The target is a DUF2007 domain-containing protein from the FCB group.

Target sequence: MQEDFVEASETTLVTVLNVNNPADIALAKSILDDAKIRHMVKGDRVLQDLYGMGQVEIQVFASDAERARGLLSDI

Starting minibinder: SNDEILKEALEEMDFLEESLEIVVKKIPDAEDILKDAIKEFKEARKEAEEYIEEDDDEEADDDIIDRAMDAINKLQTGLEDIIAALQ

Computed backbone of the complex, before any changes:
Amino acid sequence: MQEDFVEASETTLVTVLNVNNPADIALAKSILDDAKIRHMVKGDRVLQDLYGMGQVEIQVFASDAERARGLLSDI
Amino acid sequence: SNDEILKEALEEMDFLEESLEIVVKKIPDAEDILKDAIKEFKEARKEAEEYIEEDDDEEADDDIIDRAMDAINKLQTGLEDIIAALQ
């Protein structure tokens, strides 16, 4: 049994893409913006990007996850 | 829950503030270039912090979350654009 039980709500953020380069991050953001899918890019630390490292997670609301993954499938 | 999402947004805001400080040290013009994005970011962070401090509203306002996510995305994009120009 999980300690933090979610009330079967779609108000959680889920990761739909892991990327590590700026071009793919920018493309994913543009695709999600065009589709009007709210998203948060987690782990986009400038220091890591400046030195070419760091895994970035692109998260969307759970209710948008299937659609977002479909739109981002070529990345 | 909305409360959990807002807390995650605040954590990302802390990382982003650190990133902004690094970029401004290396590229003094960046602060002026990003002036509007920084203003929106600071306003959204303050709003989110005030909401979390009260912790009485079980339903975090969707507008607060939207503003926090929007401000994060705008500042991230601005910083990424500046960094890309360096490379």
């Amino acid at each position: 049994m999980q300690e933090d039980f979610v009330e079967a709500s779609e108000t959680t953020l889920v990761t739909v893409l892991n990327v590590n380069n700026p071009a793919d991050i920018a493309l994913a953001k543009s695709i999600l913006d065009d589709a009007k899918i709210r998203h948060m890019v987690k782990g986009d630390r400038v220091l890591q990007d400046l030195y070419g490292m760091g895994q970035v997670e692109i998260q969307v609301f759970a209710s948008d996850a299937e659609r977002a993954r479909g739109l981002l499938s070529d990345i | 829950s909305n409360d959990e999402i807002l807390k995650e947004a605040l954590e990302e805001m802390d990382f982003l503030e650190e990133s902004l400080e690094i970029v401004v040290k290396k590229i003094p013009d960046a602060e002026d270039i990003l002036k509007d994005a920084i203003k929106e970011f600071k306003e959204a962070r303050k709003e989110a912090e005030e909401y979390i401090e009260e912790d009485d509203d079980e339903e975090a306002d969707d507008d607060i979350i939207d503003r926090a996510m929007d401000a994060i995305n705008k500042l991230q994009t601005g910083l990424e654009d500046i960094i890309a120009a360096l490379q």

Every structure and binding outcome here is a computed prediction, and none has been tested by experiment.

The first mutant combines E12D and T77E. Glu12, in the binder's first helix, lies against target Lys42 and hydrogen-bonds to the backbone of Gly43, while binder Thr77, in the third helix, grazes target Lys29. The pair is predicted to diminish binding, and the starting design remains the incumbent. The model cannot place the mutant reliably. The shorter aspartate may fall short of Gly43, but either substitution could be responsible.

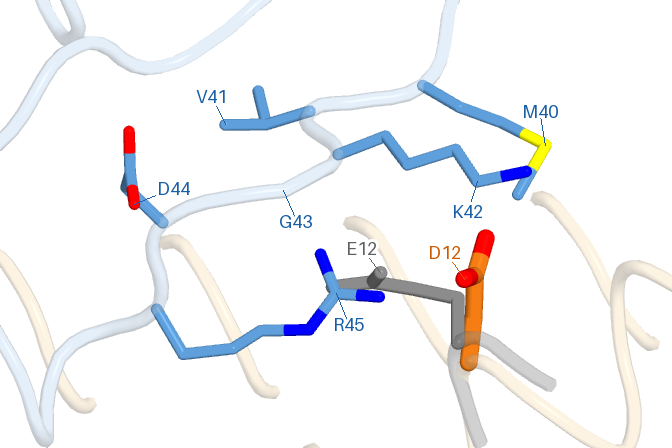
E12D beside target Lys42 and Gly43, with the old side chain in gray, the new one in orange and target residues in blue. Only one of the repeated predictions is pictured each time, with dashes for its possible hydrogen bonds; the description keeps to bonds found in a majority of the models.

E12Q keeps the length of the side chain that meets target Lys42 and Gly43 but removes its charge. Computed binding is essentially unchanged, and the incumbent stays. Gln12 retains both contacts and adds a hydrogen bond to the backbone of target Val41. Reach and hydrogen bonding therefore seem to matter more here than negative charge.

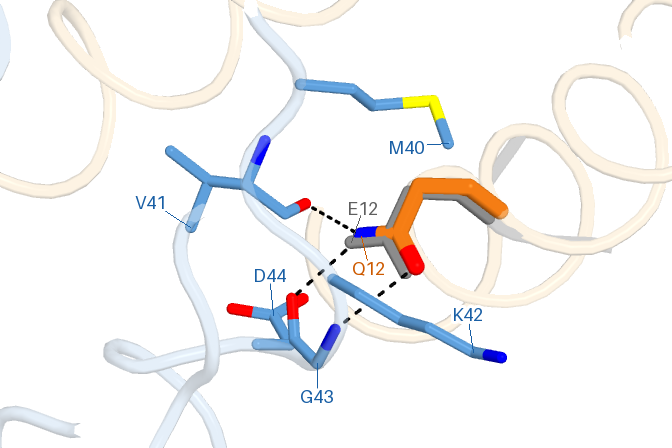
E12Q with target Val41, Lys42 and Gly43.

Next come K26R and E80D. In the first helix, Lys26 rests on target Leu50. In the third, Glu80 forms a salt bridge with target Lys29 but also sits near the acidic Asp44 and Asp49. By the model, this mutant is about as likely to bind as the incumbent, and it is set aside. Arg26 finds no lasting partner, and Asp80 only brushes target Lys29 and Arg45. Lost attraction and relieved repulsion may roughly cancel.

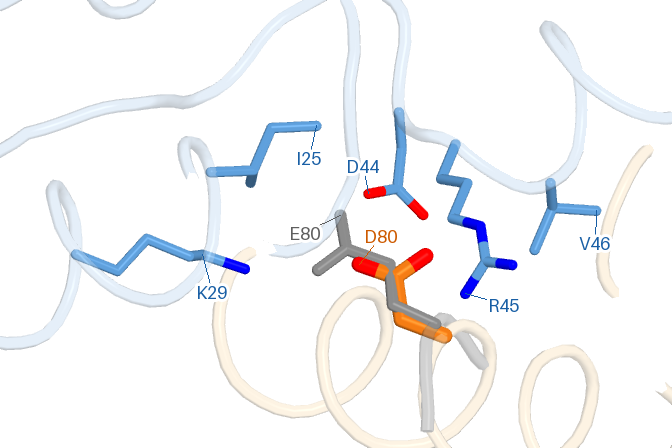
E80D among target Lys29, Asp44 and Arg45.

S19F puts an aromatic ring in the first helix, where Ser19 touches target Val46 and hydrogen-bonds to its backbone. Computed binding goes down, so the serine is kept. No dependable bound structure emerges. Phenylalanine is probably too bulky for a position so near the target's main chain.

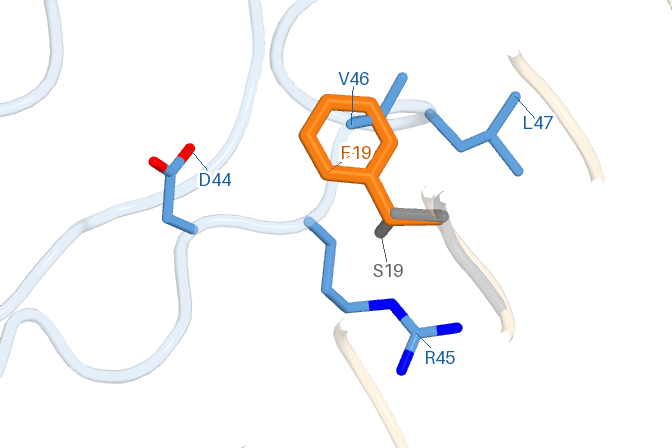
S19F, laid onto the earlier design's pose, near target Arg45 and Val46.

F15Y and D70E alter two lightly engaged residues: Phe15 in the first helix skims target Arg45, and Asp70 in the third skims target Arg38. Predicted binding holds level, and neither is adopted. Tyr15 makes only glancing contact with target Asp44, and Glu70 has no consistent partner. The added hydroxyl and the longer acid apparently find little to do.

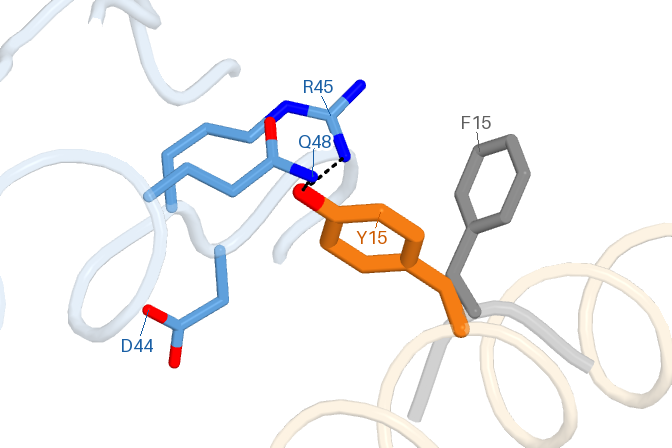
F15Y near target Asp44 and Arg45.

Q76A trims a third-helix glutamine that hydrogen-bonds to the backbone of Val41, in a strand of the target. The mutant is less likely to bind, by the model, and is discarded. Its position on the target becomes uncertain. A methyl group cannot replace the amide's hydrogen bond, which suggests that Gln76 helps anchor the helix.

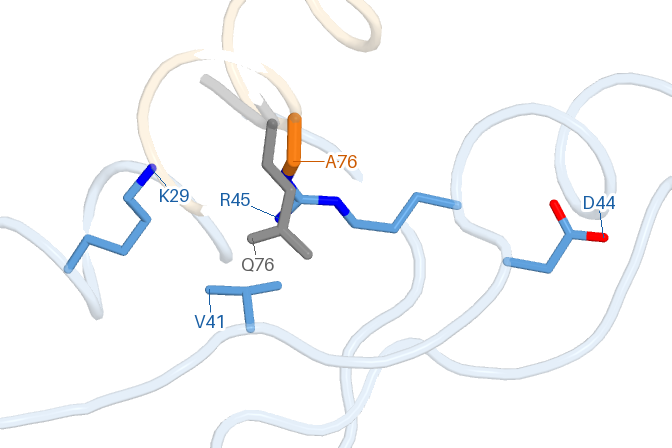
Q76A with target Lys29, Val41 and Arg45.

E8A and L79I replace first-helix Glu8, which forms a salt bridge with target Lys42, and third-helix Leu79, which leans on target Val46. Computed binding hardly moves, leaving the incumbent in place. Ala8 just reaches target Met40, and Ile79 has only a loose hold on Val46. Binder Glu11, one helical turn from position 8, now pairs with Lys42 and may compensate for the missing acid.

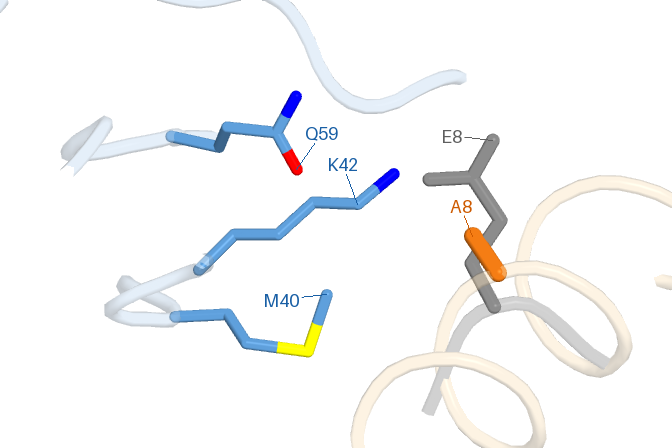
E8A near target Met40, Lys42 and Gln59.

Another mutant joins E8Q, at the salt bridge to target Lys42, with S19I, at the hydrogen bond to the Val46 backbone. Together they are predicted to diminish binding and are dropped. The model settles on no convincing complex. Branched isoleucine may crowd position 19, as phenylalanine seemed to, though Gln8 could also contribute.

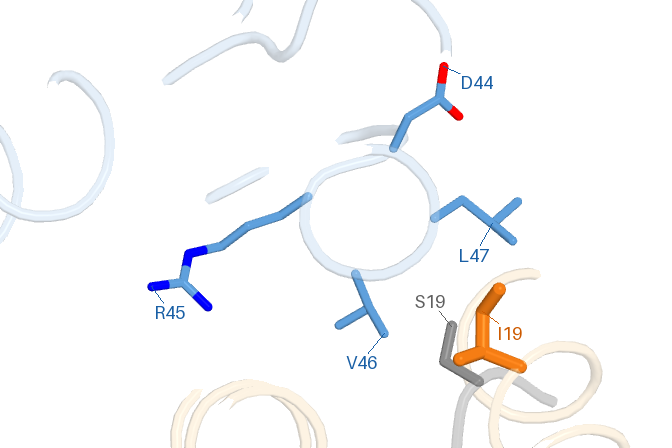
S19I beside target Arg45, Val46 and Leu47.

T77D introduces a short acid where the threonine grazes target Lys29. Computed binding goes up, and this mutant becomes the incumbent. Asp77 forms a salt bridge with Lys29, which probably outweighs a loosening of binder Ser19 from target Val46. The earlier glutamate at this position came with E12D, so its result does not show whether a longer acid could serve.

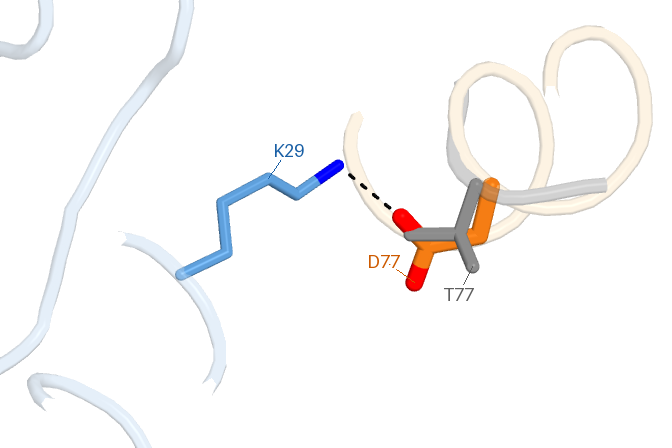
T77D and target Lys29.

On this background, S19G removes a side chain that now only brushes target Arg45 and Val46, and F41H replaces a second-helix residue with no regular contact with the target. The pair is predicted to boost binding, and both are carried forward. Gly19 lightly touches Val46, and binder His41 remains out of contact. Elsewhere in the first helix, Glu11 gains a salt bridge with target Lys42, and Glu12 and Phe15 settle against target Gly43. Glycine may let the helix sit closer, but its effect cannot be separated from that of F41H.

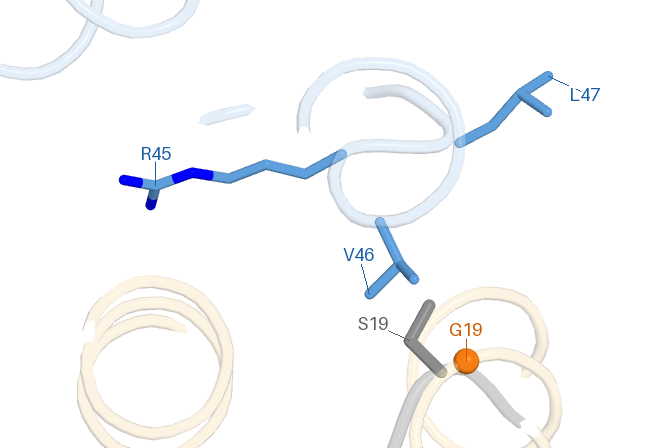
S19G with target Arg45, Val46 and Leu47.

E80A removes a carboxylate that, in the incumbent, lies near target Asp49 and no longer bridges to Lys29. Computed binding rises sharply, giving a new incumbent. Ala80 makes only slight contact with target Arg45 and Asp49, while binder Gln76 now nestles against target Val41. The likely benefit is relief of repulsion between like charges. The earlier E80D mutant kept the charge and was tried while Glu80 still had a salt bridge to lose, which may explain why it showed no such gain.

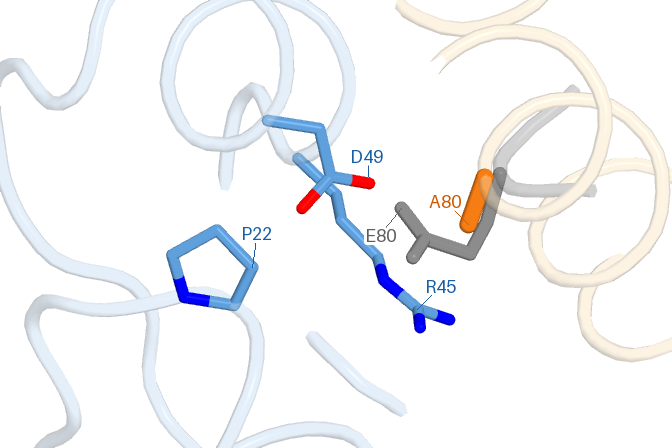
E80A near target Pro22, Arg45 and Asp49.

I5H changes the isoleucine near the start of the first helix that fits against target Thr11, Thr12 and Leu13. By the model, the mutant is less likely to bind, so Ile5 stays. His5 keeps those neighbors and even hydrogen-bonds to the backbones of Thr11 and Leu13, but binder Ser1 loses its backbone hydrogen bonds with target Glu10 and Thr11. The polar ring may suit this patch less well than an aliphatic group and dislodge the binder's N-terminus.

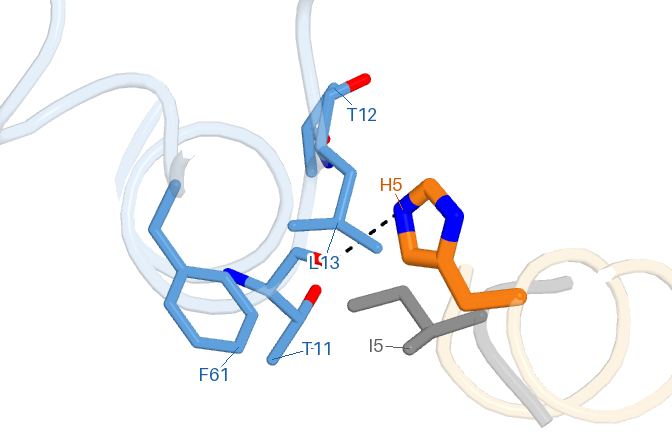
I5H among target Thr11, Thr12, Leu13 and Phe61.

E11K and G19E both add a new charge to the first helix. In the incumbent's structure, Glu11 makes light contact with target Lys42, as Gly19 does with target Val46. Computed binding falls steeply, and the mutant is rejected. Lys11 has no stable partner. Glu19 touches Val46 and hydrogen-bonds to the backbones of Arg45 and Val46, but it brings its charge close to target Asp44. In the third helix, Ile65, Ile72 and Gln76 lose their packing against target Phe61, Met40 and Val41, respectively. Repulsion and bulk at position 19 are plausible causes, although the charge reversal near Lys42 may share the blame.

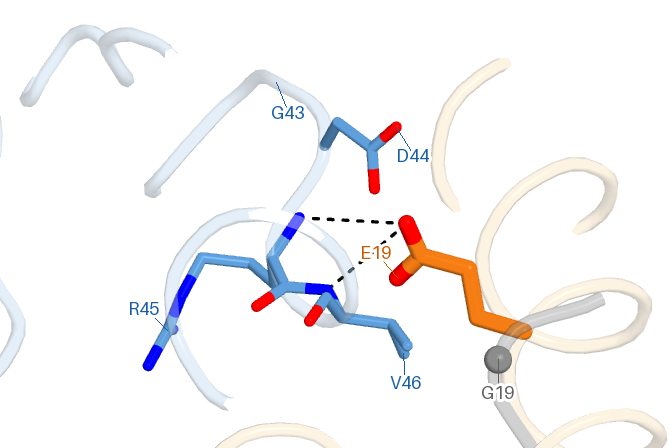
G19E beside target Asp44, Arg45 and Val46.

I5V and Q87H act at opposite ends of the binder. Ile5 contacts target Thr11, Thr12 and Leu13, and the terminal Gln87 hydrogen-bonds to the backbones of target Asp49 and Leu50. The model finds little difference in binding, and the incumbent stands. Val5 still covers Thr11 and Leu13, while His87 makes no persistent contact. A smaller aliphatic residue seems acceptable at position 5, and the C-terminal hydrogen bonds appear dispensable.

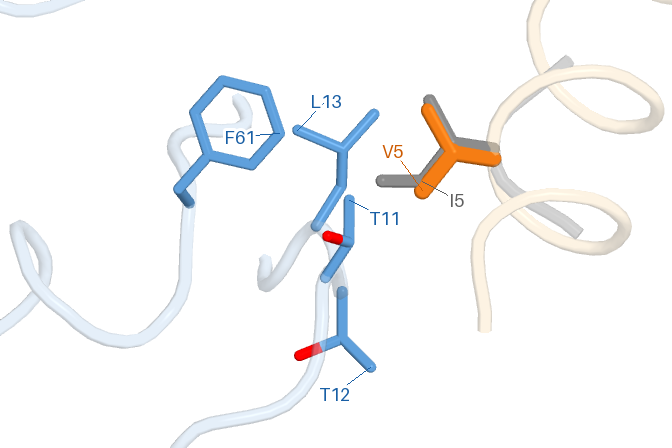
I5V with target Thr11, Thr12, Leu13 and Phe61.

E8S shortens the residue that forms a salt bridge with target Lys42, and M69L replaces a third-helix methionine lying against target Arg38, His39 and Phe61. This mutant is more likely to bind, by the model, and takes over as the incumbent. Ser8 holds Lys42 through a hydrogen bond, and Leu69 contacts Arg38, Met40 and Phe61. Leucine may fit the nonpolar Met40 and Phe61 surface better, while serine preserves a polar link in less space. Neither substitution is tested alone, so the credit belongs to the pair.

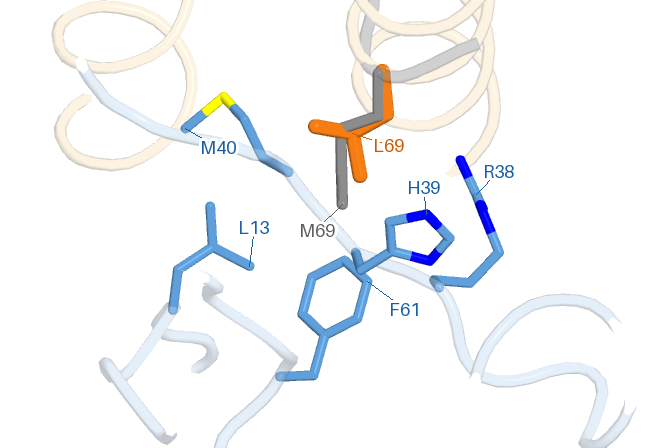
M69L against target Arg38, His39, Met40 and Phe61.

I5K and L69I change two residues that share target Phe61. Ile5 also touches target Thr11, Thr12 and Leu13, and Leu69 touches target Arg38 and Met40. The combination is predicted to diminish binding severely and is not kept. The binder shifts on the target. Ile69 retains the leucine's partners, but Lys5 leaves Thr12 and Leu13 and approaches the positive Arg38. Binder Ser1 loses its hydrogen bond to Thr11, and Ser8 and Glu11 both release target Lys42. A charge in this largely nonpolar patch is the likelier cause, though the altered branching at position 69 cannot be excluded.

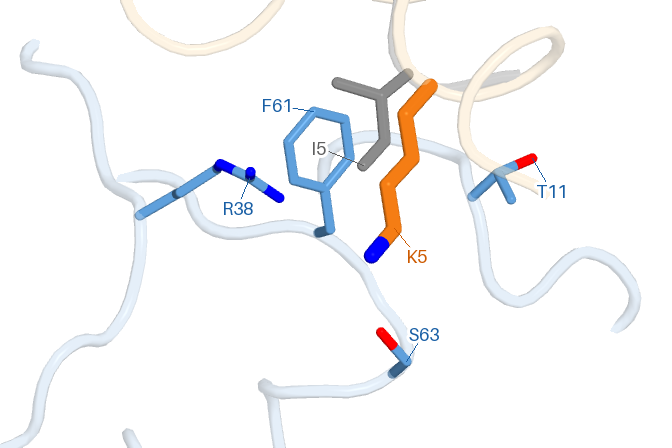
I5K near target Thr11, Arg38 and Phe61, with the old binder laid onto the new pose.

F15I exchanges the ring that now rests on target Gly43 and Asp44 for a branched aliphatic group. Computed binding stays about the same, and Phe15 is retained. Ile15 covers the same loop residues, although binder Gln76 loses its packing with target Val41 and its hydrogen bond to Arg45. The loop does not appear to require an aromatic partner.

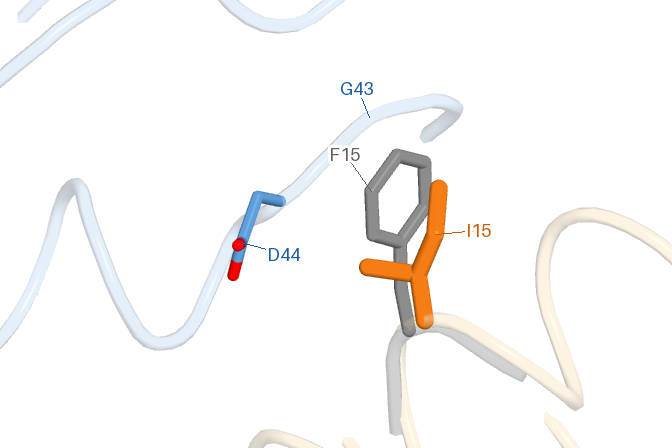
F15I over target Gly43 and Asp44.

S8Q lengthens the side chain that hydrogen-bonds to target Lys42. Predicted binding goes down, so the serine remains. Gln8 turns instead to target Leu13, touching it and hydrogen-bonding to its backbone. That seems a poor exchange for the link to Lys42. Glutamate, which is just as long but can attract the lysine, kept such a link, so length alone is unlikely to be the explanation.

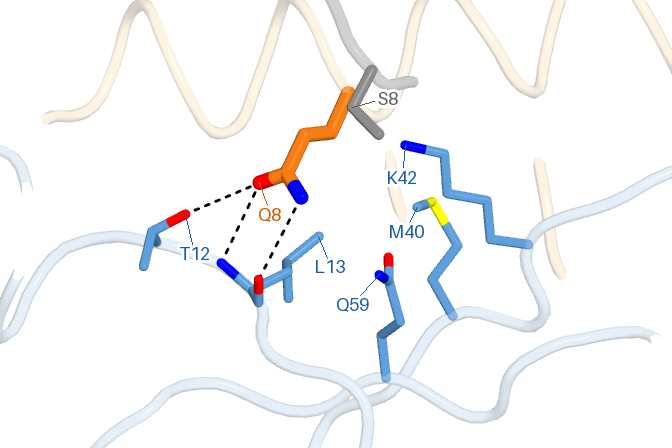
S8Q among target Leu13, Met40 and Lys42.

The best design overall is the incumbent established by E8S and M69L. It carries E8S, S19G, F41H, M69L, T77D and E80A, has a confidently modelled interface, and is predicted to be far more likely to bind than the starting design.

Final sequence: SNDEILKSALEEMDFLEEGLEIVVKKIPDAEDILKDAIKEHKEARKEAEEYIEEDDDEEADDDIIDRALDAINKLQDGLADIIAALQ

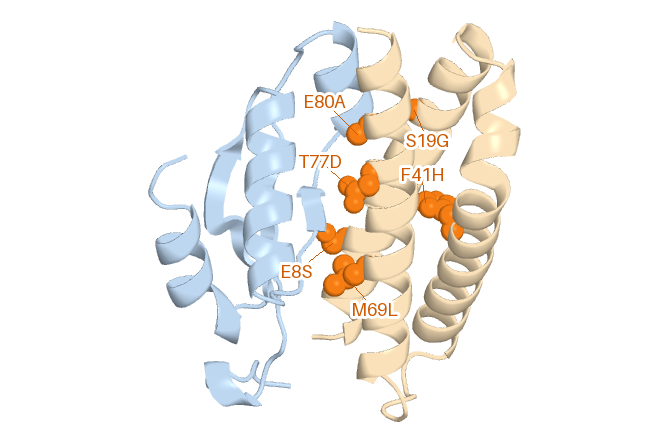
The final complex, with the target in pale blue, the binder in pale orange and side chains that differ from the start as orange spheres.

The predictions favor a binder whose first and third helices lay nonpolar side chains on the target's strands. Position 5 suits isoleucine or valine against target Thr11 and Leu13, and binder Ile65, Leu69 and Ile72 cover target Phe61 and Met40. Farther along, binder Leu79 and Ile83 meet target Val46, and phenylalanine or isoleucine at position 15 covers the loop at target Gly43.

Among polar contacts, the model favors glutamine at position 76 and glutamate or glutamine at position 12, which reach the target backbone at Val41 and Gly43. The target's basic residues are met by binder Asp77 at Lys29 and Arg45, Asp66 and Asp70 at Arg38, and Ser8 and Glu11 at Lys42. Where the target is acidic, small neutral residues are preferred: alanine at position 80, near Asp49, and glycine at position 19, near Asp44.

The predictions argue against acids at those two positions, bulk at 19, histidine or lysine at 5, glutamine at 8 and truncation of Gln76, though some of these warnings rest on paired substitutions. An extra hydrogen bond does not by itself raise computed binding when it comes with repulsion or displaces an existing contact.